# Mutating a minibinder against ureidoglycolate lyase

The target was ureidoglycolate lyase from Zobellella.

Target sequence: MTLTISAQPLTAAAFAPFGDVIESENQHQFYINDGKALRYHDIARVGIAGSEAHVGISLVDVSPWSLPLAVTLMEKHPKGSQAFIPLDDQPFLILVAPCGTTPAPGDIRAFVSNGRQGINYHADTWHHPIVSLQDQQRFIIVDRIGKDDNCDLHHLEPGQLEVVLG

Starting binder: GVTPEDLRYPLSLDHLQYLAETYSPELRERASNLAEYLRLFLARKGYEIEDEELQRAFAARRAGQPGYIISIRRR

A model of the two together, with the target as the first chain:
Amino acid sequence: MTLTISAQPLTAAAFAPFGDVIESENQHQFYINDGKALRYHDIARVGIAGSEAHVGISLVDVSPWSLPLAVTLMEKHPKGSQAFIPLDDQPFLILVAPCGTTPAPGDIRAFVSNGRQGINYHADTWHHPIVSLQDQQRFIIVDRIGKDDNCDLHHLEPGQLEVVLG
Amino acid sequence: GVTPEDLRYPLSLDHLQYLAETYSPELRERASNLAEYLRLFLARKGYEIEDEELQRAFAARRAGQPGYIISIRRR
């Protein structure tokens, strides 16, 4: 039997167990540069473990995925946070589950961005690869660069879980 | 739960290589070639793949079949 879940709007409150939503809404903000810029301060924090690791800034181009999305793979990065910041205003789909235990289909939450949001997964948060919906979508990635192991995998059986937009 | 040994999980060869090279690059030094590296990576994550299937996946990629899907199982 296939569990079908609908993606919910991405909000900071709903996403808080999994990470930060990078957006201007409801932030500590102030003007800088003699009023020329408004800074939304300290929205998300990059965390990494290991003295030999560093923070890198990367780009990724994601080809659109088909919906309904058949969910077969979840992954997590125990040694650092991972931010995805879109360079356009297209919505994208985010799937997450809490850290701690391997995710059952019922533990997985699905969110869809509103086109003005990025995300930052907390370290060790289960997630699916970023799902672009319409066209190729480019993201800035800010995450840990290191030589030692930093990935755990969990596969669900094919056909256990699918995600739709609503 | 624990699945029978005949369960298979899809994963693209390119995705597997990306995961290994991005998140376990040091492990490459323990392998004699790319195929051994990817098998070692999967083993550390509790998965395995038949040697023949992995070799067929590499052959398919060399022949221009991008996105070849391999079938892995839990160890």

All structures and changes in binding described here were predicted, not measured.

## 1. Glu26Phe + Arg74Glu

The Glu26Phe + Arg74Glu mutant was predicted to be affinity-lowering, so the starting binder remained the parent. Binder Glu26 had shared a backbone hydrogen bond with target Lys147, while binder Arg74 had hydrogen-bonded to target His154 and His155. The mutant could not be placed reliably, but the charge reversal may have cost the arginine's bonds.

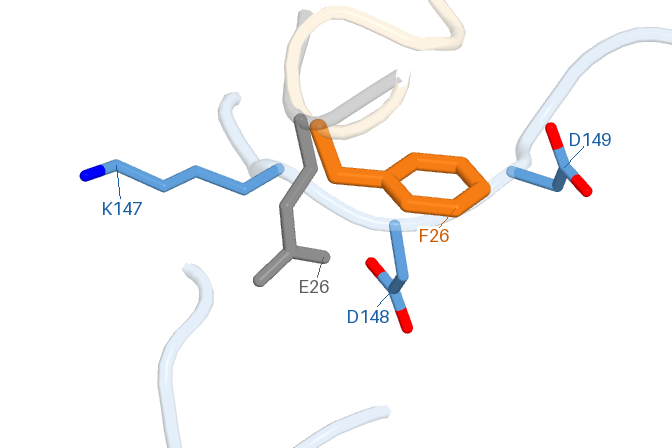
Glu26Phe, with the old side chain gray, the new one orange, and target Lys147, Asp148 and Asp149 blue. These views use one predicted model apiece and draw its polar contacts as dashes; only those that persist from model to model count as bonds in the text.

## 2. Leu7Ile + Ser24Trp

As a result of Leu7Ile + Ser24Trp, predicted affinity increased, and this mutant became the parent. Binder Ile7 lay against target Glu157, as leucine had. Loop position 24 traded a hydrogen bond to target Asp149 for packing against both Asp148 and Asp149. The broad indole plausibly covered that target loop better, though neither mutation was tested alone.

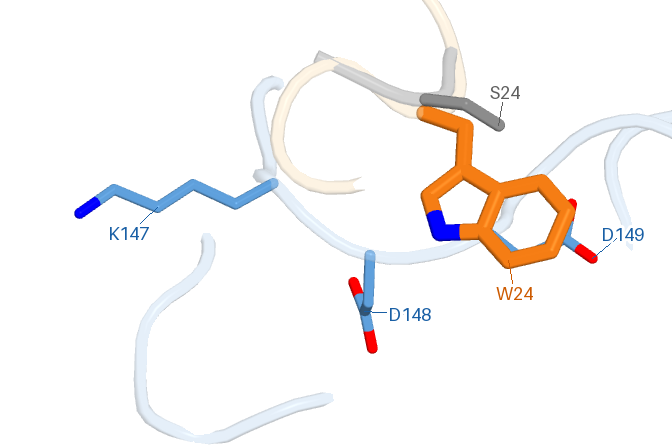
Ser24Trp beside target Lys147, Asp148 and Asp149.

## 3. Glu26Asp + Phe41Val + Tyr47Gln

The binder carrying Glu26Asp + Phe41Val + Tyr47Gln fell far short of the parent in predicted binding. Binder Glu26 had rested on target Lys147 and Asp148, binder Phe41 had only grazed target Leu153, and binder Tyr47 had packed and hydrogen-bonded with target His155. With no dependable model of the complex, the cause stayed unclear.

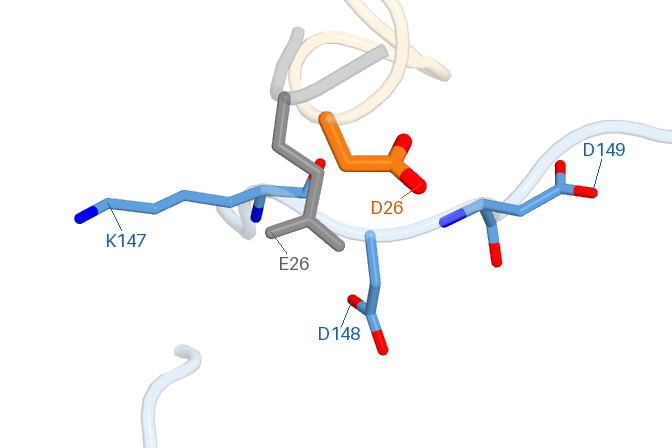
Glu26Asp, laid onto the parent's pose, near target Lys147, Asp148 and Asp149.

## 4. Tyr23Ser + Trp24Asn

Against the parent, the computed binding of Tyr23Ser + Trp24Asn was judged far worse, and no convincing complex emerged. Binder Tyr23, in the first helix, had hydrogen-bonded to target His77 and Gln82 and packed against His77 and Cys151. Serine was probably too short to reach them, while asparagine offered much less surface than tryptophan.

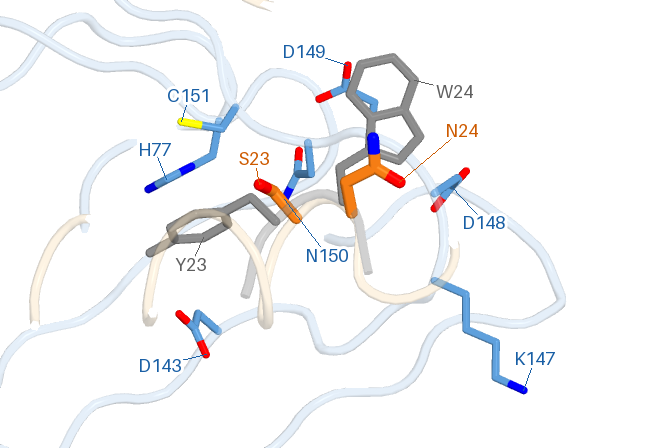
Tyr23Ser + Trp24Asn with target His77, Asp143 and the Lys147 to Cys151 loop.

## 5. His15Lys + Tyr47Leu

Introducing His15Lys + Tyr47Leu increased the modelled affinity, making this the new parent. In the binder's first helix, histidine had hardly reached target Glu75, whereas the longer, positively charged lysine formed a salt bridge with it. Binder Leu47 still packed against target His155 but lost tyrosine's hydrogen bond. The salt bridge may have outweighed that loss.

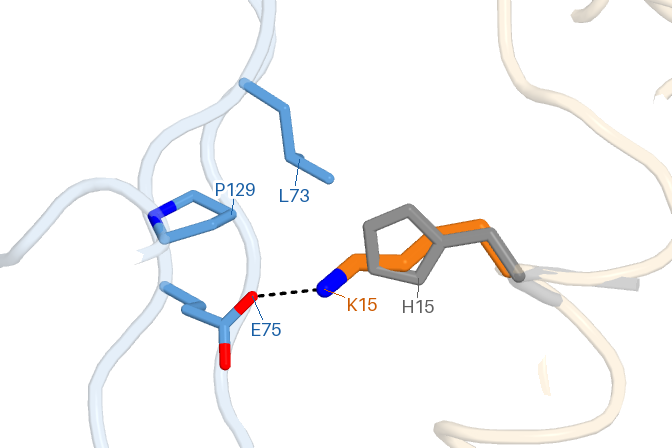
His15Lys among target Leu73, Glu75 and Pro129.

## 6. Leu11Gln + Tyr23Leu + Ile72Thr

The prediction marked Leu11Gln + Tyr23Leu + Ile72Thr as probably a much worse binder, with no trustworthy placement. Leucine could not supply the side-chain hydrogen bonds of binder Tyr23. The other mutations put polar groups where binder Leu11 had brushed target Leu73 and binder Ile72 had met target His155. Any of the three could have contributed.

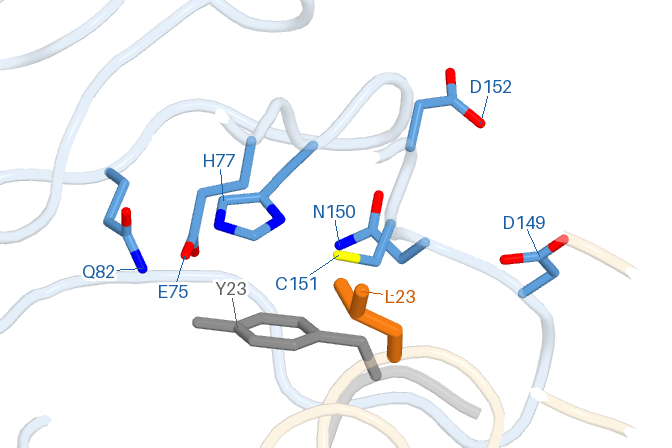
Tyr23Leu, laid onto the parent's pose, near target His77, Gln82, Asn150 and Cys151.

## 7. Pro10Ile + Leu19Met + Lys45His

Pro10Ile + Leu19Met + Lys45His was predicted to be strongly affinity-lowering. Binder Pro10 had touched target Thr72 and Pro158, and binder Leu19 had sat against target Leu153. From the third helix, binder Lys45 had salt-bridged to target Asp149 and hydrogen-bonded to the Cys151 backbone. A shorter, mostly neutral histidine probably replaced it poorly, but no reliable structure was available to check.

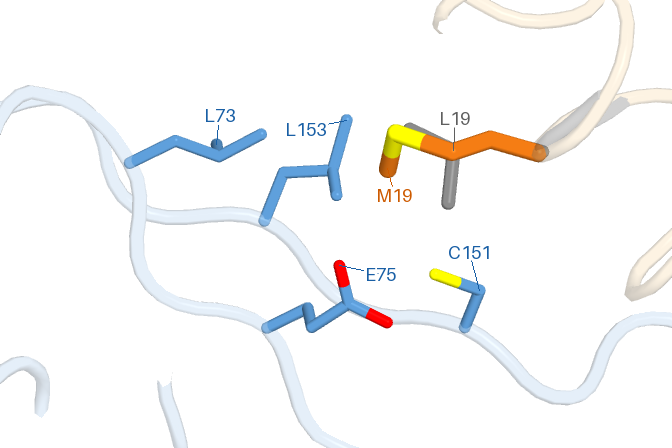
Leu19Met, laid onto the parent's pose, near target Leu73, Glu75, Cys151 and Leu153.

## 8. Lys15Leu + Tyr23Val + Trp24Ile

As a result of Lys15Leu + Tyr23Val + Trp24Ile, expected affinity dropped sharply, and the binding mode became uncertain. These aliphatic residues removed the charge facing target Glu75, the hydroxyl serving target His77 and Gln82, and the ring covering target Asp148 and Asp149. Hydrophobicity alone seemed a poor match for such a polar surface.

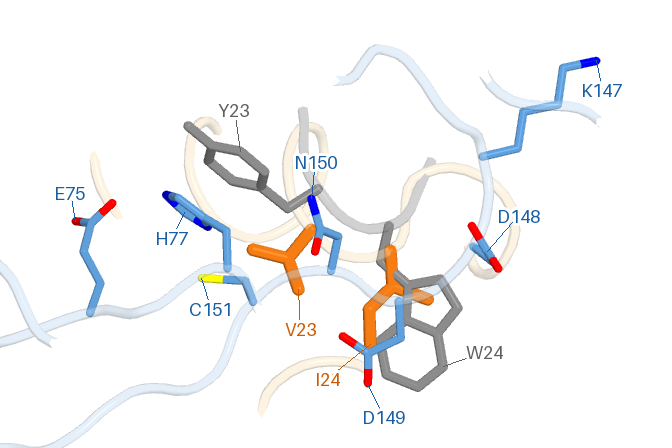
Tyr23Val + Trp24Ile, laid onto the parent's pose, by target Glu75, His77 and Lys147 to Cys151.

## 9. Glu26Met + Leu47Arg + Arg74Glu

The binder carrying Glu26Met + Leu47Arg + Arg74Glu underperformed the parent in predicted binding. Binder Met26 kept the backbone bond to target Lys147 but lost Asp148, and binder Arg47 gained a hydrogen bond to the target Leu153 backbone. Binder Glu74 lost arginine's bond to the target His155 backbone, plausibly because a carboxylate cannot donate one.

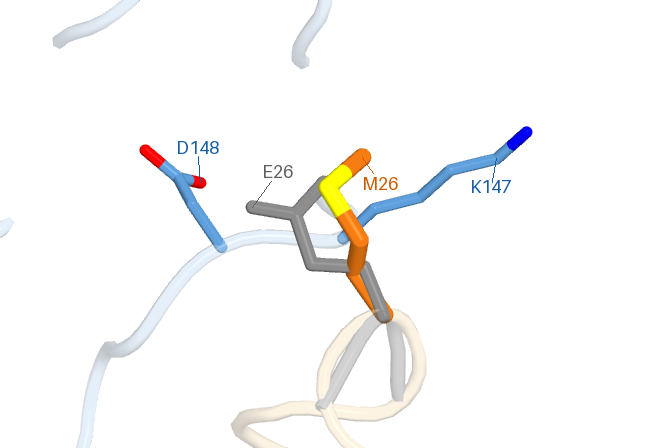
Glu26Met beside target Lys147 and Asp148.

## 10. Ile7Thr + Tyr9Asn

Compared with the parent, Ile7Thr + Tyr9Asn was judged worse in computed binding. Binder Thr7 let go of target Glu157. In the first strand, binder Tyr9 had lain along target His155, Leu156 and Glu157, but asparagine instead contacted target Trp65, Thr72, Leu73, His128 and Pro129. Its new hydrogen bonds apparently did not repay the lost packing.

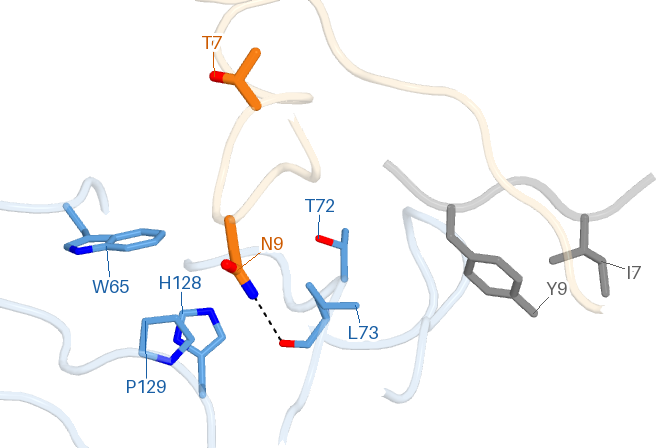
Tyr9Asn + Ile7Thr, with the parent laid onto the new pose, near target Trp65, Thr72, Leu73, His128 and Pro129.

## 11. Tyr23Phe + Trp24Glu

Introducing Tyr23Phe + Trp24Glu greatly decreased predicted affinity and left no credible complex. Phenylalanine kept the ring but lacked the hydroxyl for target His77 and Gln82, while glutamate brought negative charge toward target Asp148 and Asp149. Lost hydrogen bonds, repulsion or both could have been responsible.

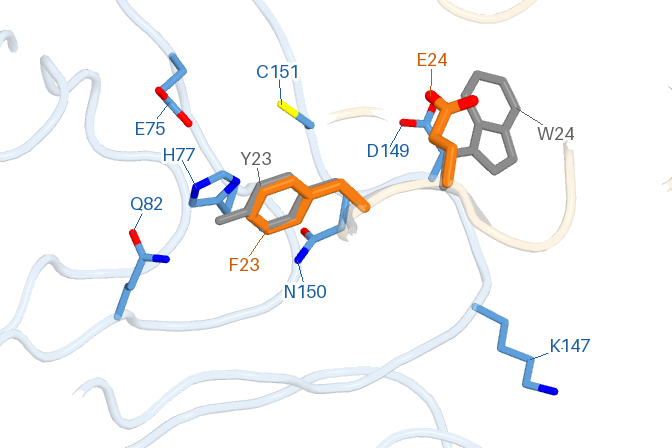
Tyr23Phe + Trp24Glu near target His77, Gln82, Asp149 and Cys151.

## 12. Leu11Phe + Ala43Glu + Leu47Tyr

The prediction marked Leu11Phe + Ala43Glu + Leu47Tyr as probably a better binder, and it became the parent. Where leucine had only skimmed target Leu73, binder Phe11 packed against target Leu73, Leu153 and His155, suggesting that it filled spare room. Restored binder Tyr47 regained its bond to the target His155 backbone, and binder Glu43 made no lasting contact.

Elsewhere, binder Lys45 added a salt bridge to target Asp152, while binder Tyr23 lost its hydrogen bond to target His77. No single mutation could be credited.

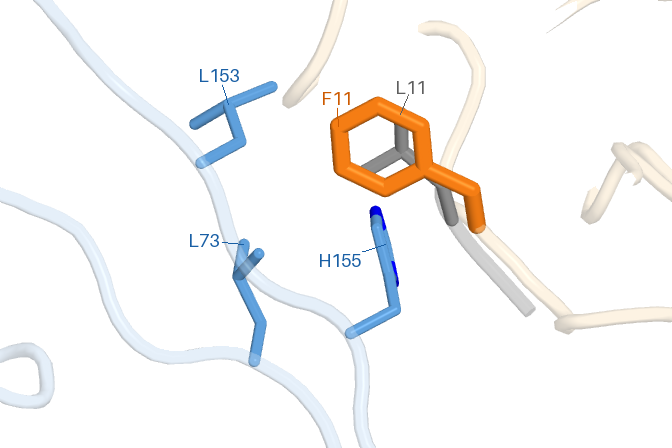
Leu11Phe with target Leu73, Leu153 and His155.

## 13. Pro10Tyr + Pro25Gln + Arg74Gly

Pro10Tyr + Pro25Gln + Arg74Gly was predicted to be affinity-lowering. Binder Gln25 added a backbone hydrogen bond with target Lys147, but binder Tyr10 only grazed target Pro158, and binder Gly74 and Ile72 both lost target His155. Removing two prolines and adding a glycine may also have loosened the binder.

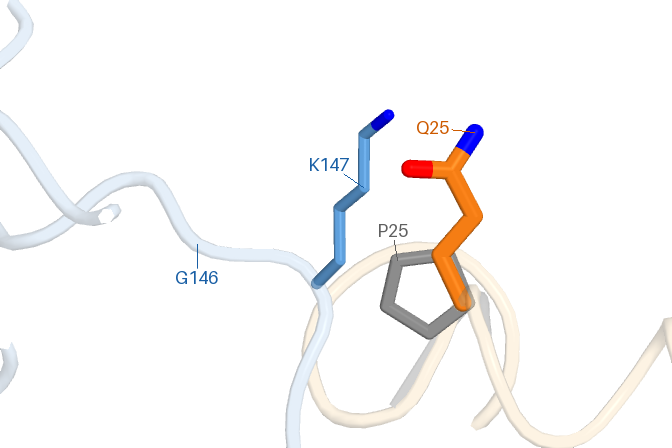
Pro25Gln beside target Gly146 and Lys147.

## 14. Glu26Asp + Ile69Val

With Glu26Asp + Ile69Val, modelled affinity roughly held, and the parent was kept. In the second helix, binder Asp26 lost target Asp148 but retained the bond to Lys147, a backbone interaction that needed no long side chain. Binder position 69 made no steady target contact before or after.

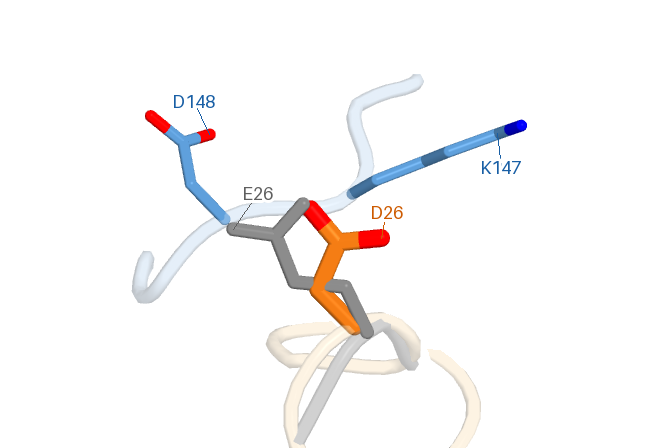
Glu26Asp beside target Lys147 and Asp148.

## 15. Pro10Leu + Lys45Tyr

The binder carrying Pro10Leu + Lys45Tyr trailed the parent badly in predicted binding and could not be positioned with confidence. Tyrosine could not reproduce lysine's salt bridges to target Asp149 and Asp152, which was a likely cost. As in mutant 7, however, binder Pro10 changed too, so its fit against target Pro158 may also have mattered.

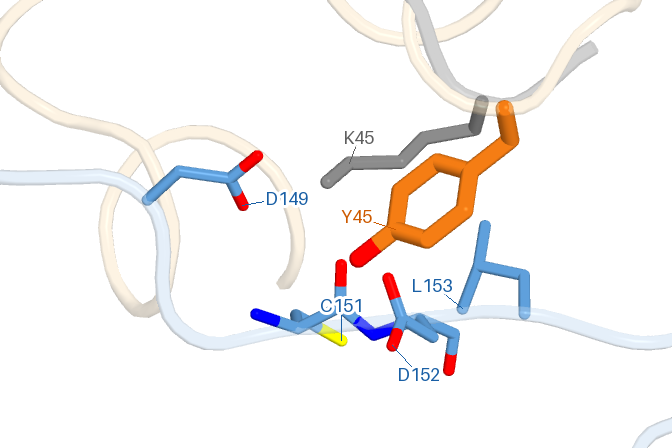
Lys45Tyr, laid onto the parent's pose, near target Asp149, Cys151, Asp152 and Leu153.

## 16. Lys15Arg + Arg74Ile

Against the parent, the computed binding of Lys15Arg + Arg74Ile was judged worse. Binder Arg15 lay against target Leu73 and Pro129 without bridging to Glu75, suggesting that geometry mattered as well as charge. Binder Ile74 lost the hydrogen bond to target His155, an equally plausible cause.

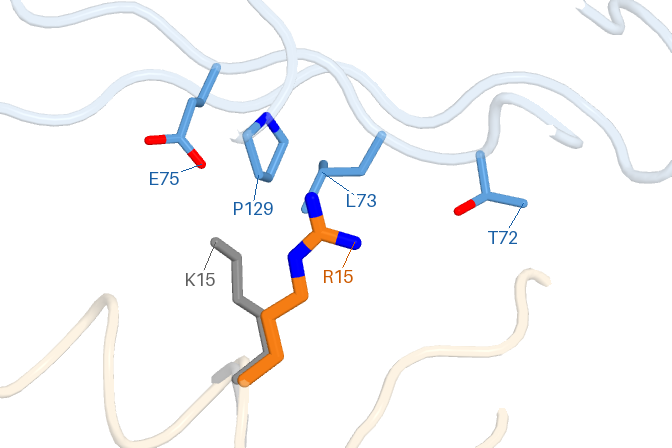
Lys15Arg among target Thr72, Leu73, Glu75 and Pro129.

## 17. Glu26Asp + Phe58Ile + Ile69Val

Introducing Glu26Asp + Phe58Ile + Ile69Val left predicted affinity about unchanged, so the parent stayed. Binder Asp26 again kept its backbone bond to target Lys147. The only addition to mutant 14 was Phe58Ile, in the fourth helix, where neither side chain engaged the target.

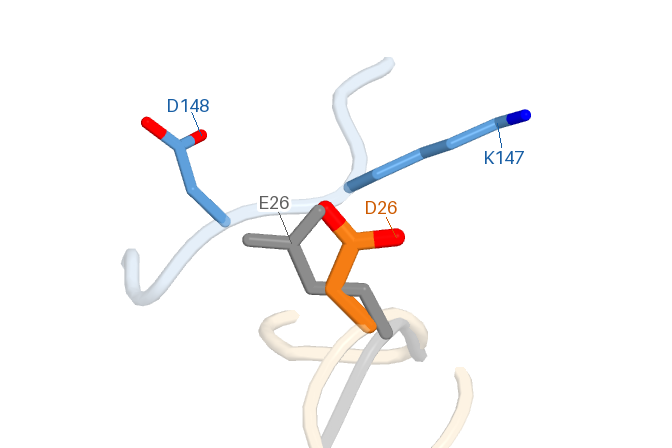
Glu26Asp next to target Lys147 and Asp148.

## 18. Tyr9Gln + Glu26Pro

The prediction marked Tyr9Gln + Glu26Pro as probably a far worse binder, with no reliable bound structure. Glutamine removed the ring lying along target His155 to Glu157. Proline lacks an amide hydrogen and restricts the main chain, so it may have broken the backbone bond to target Lys147.

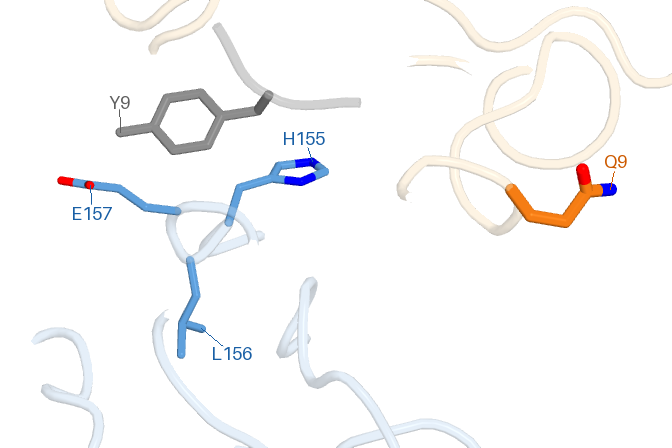
Tyr9Gln, laid onto the parent's pose, near target His155, Leu156 and Glu157.

## The final design and what the predictions favored

Mutant 12 was the best overall, with far better predicted binding than the start. It carried Leu7Ile + Leu11Phe + His15Lys + Ser24Trp + Ala43Glu, with position 47 back at tyrosine, and its interface was modelled confidently.

Final binder: GVTPEDIRYPFSLDKLQYLAETYWPELRERASNLAEYLRLFLERKGYEIEDEELQRAFAARRAGQPGYIISIRRR

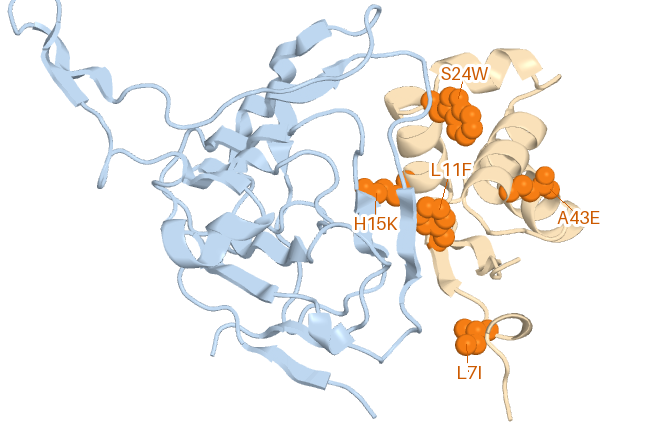
The final complex, with the target pale blue, the binder pale orange and side chains differing from the start as orange spheres.

Along target Leu153 to Pro158, the predictions favored packing by the binder's aromatic Tyr9, Phe11 and Tyr47, supported by nonpolar Ile7, Pro10, Leu19 and Ile72. Binder Tyr47 and Arg74 supplied hydrogen bonds to the target His155 backbone.

On the polar side, they favored binder lysines at 15, facing target Glu75, and at 45, facing target Asp149 and Asp152. They also favored tyrosine at 23 for target His77 and Gln82, tryptophan at 24 over the acidic loop, and a backbone at 26 free to bond with target Lys147.

Aspartate at binder position 26 and smaller hydrophobic residues at 58 and 69 were tolerated. Every mutant that replaced binder Tyr9, Pro10, Tyr23, Trp24, Lys45 or Arg74 was predicted to bind worse. Those were the changes to avoid, with the caveat that each came alongside other mutations.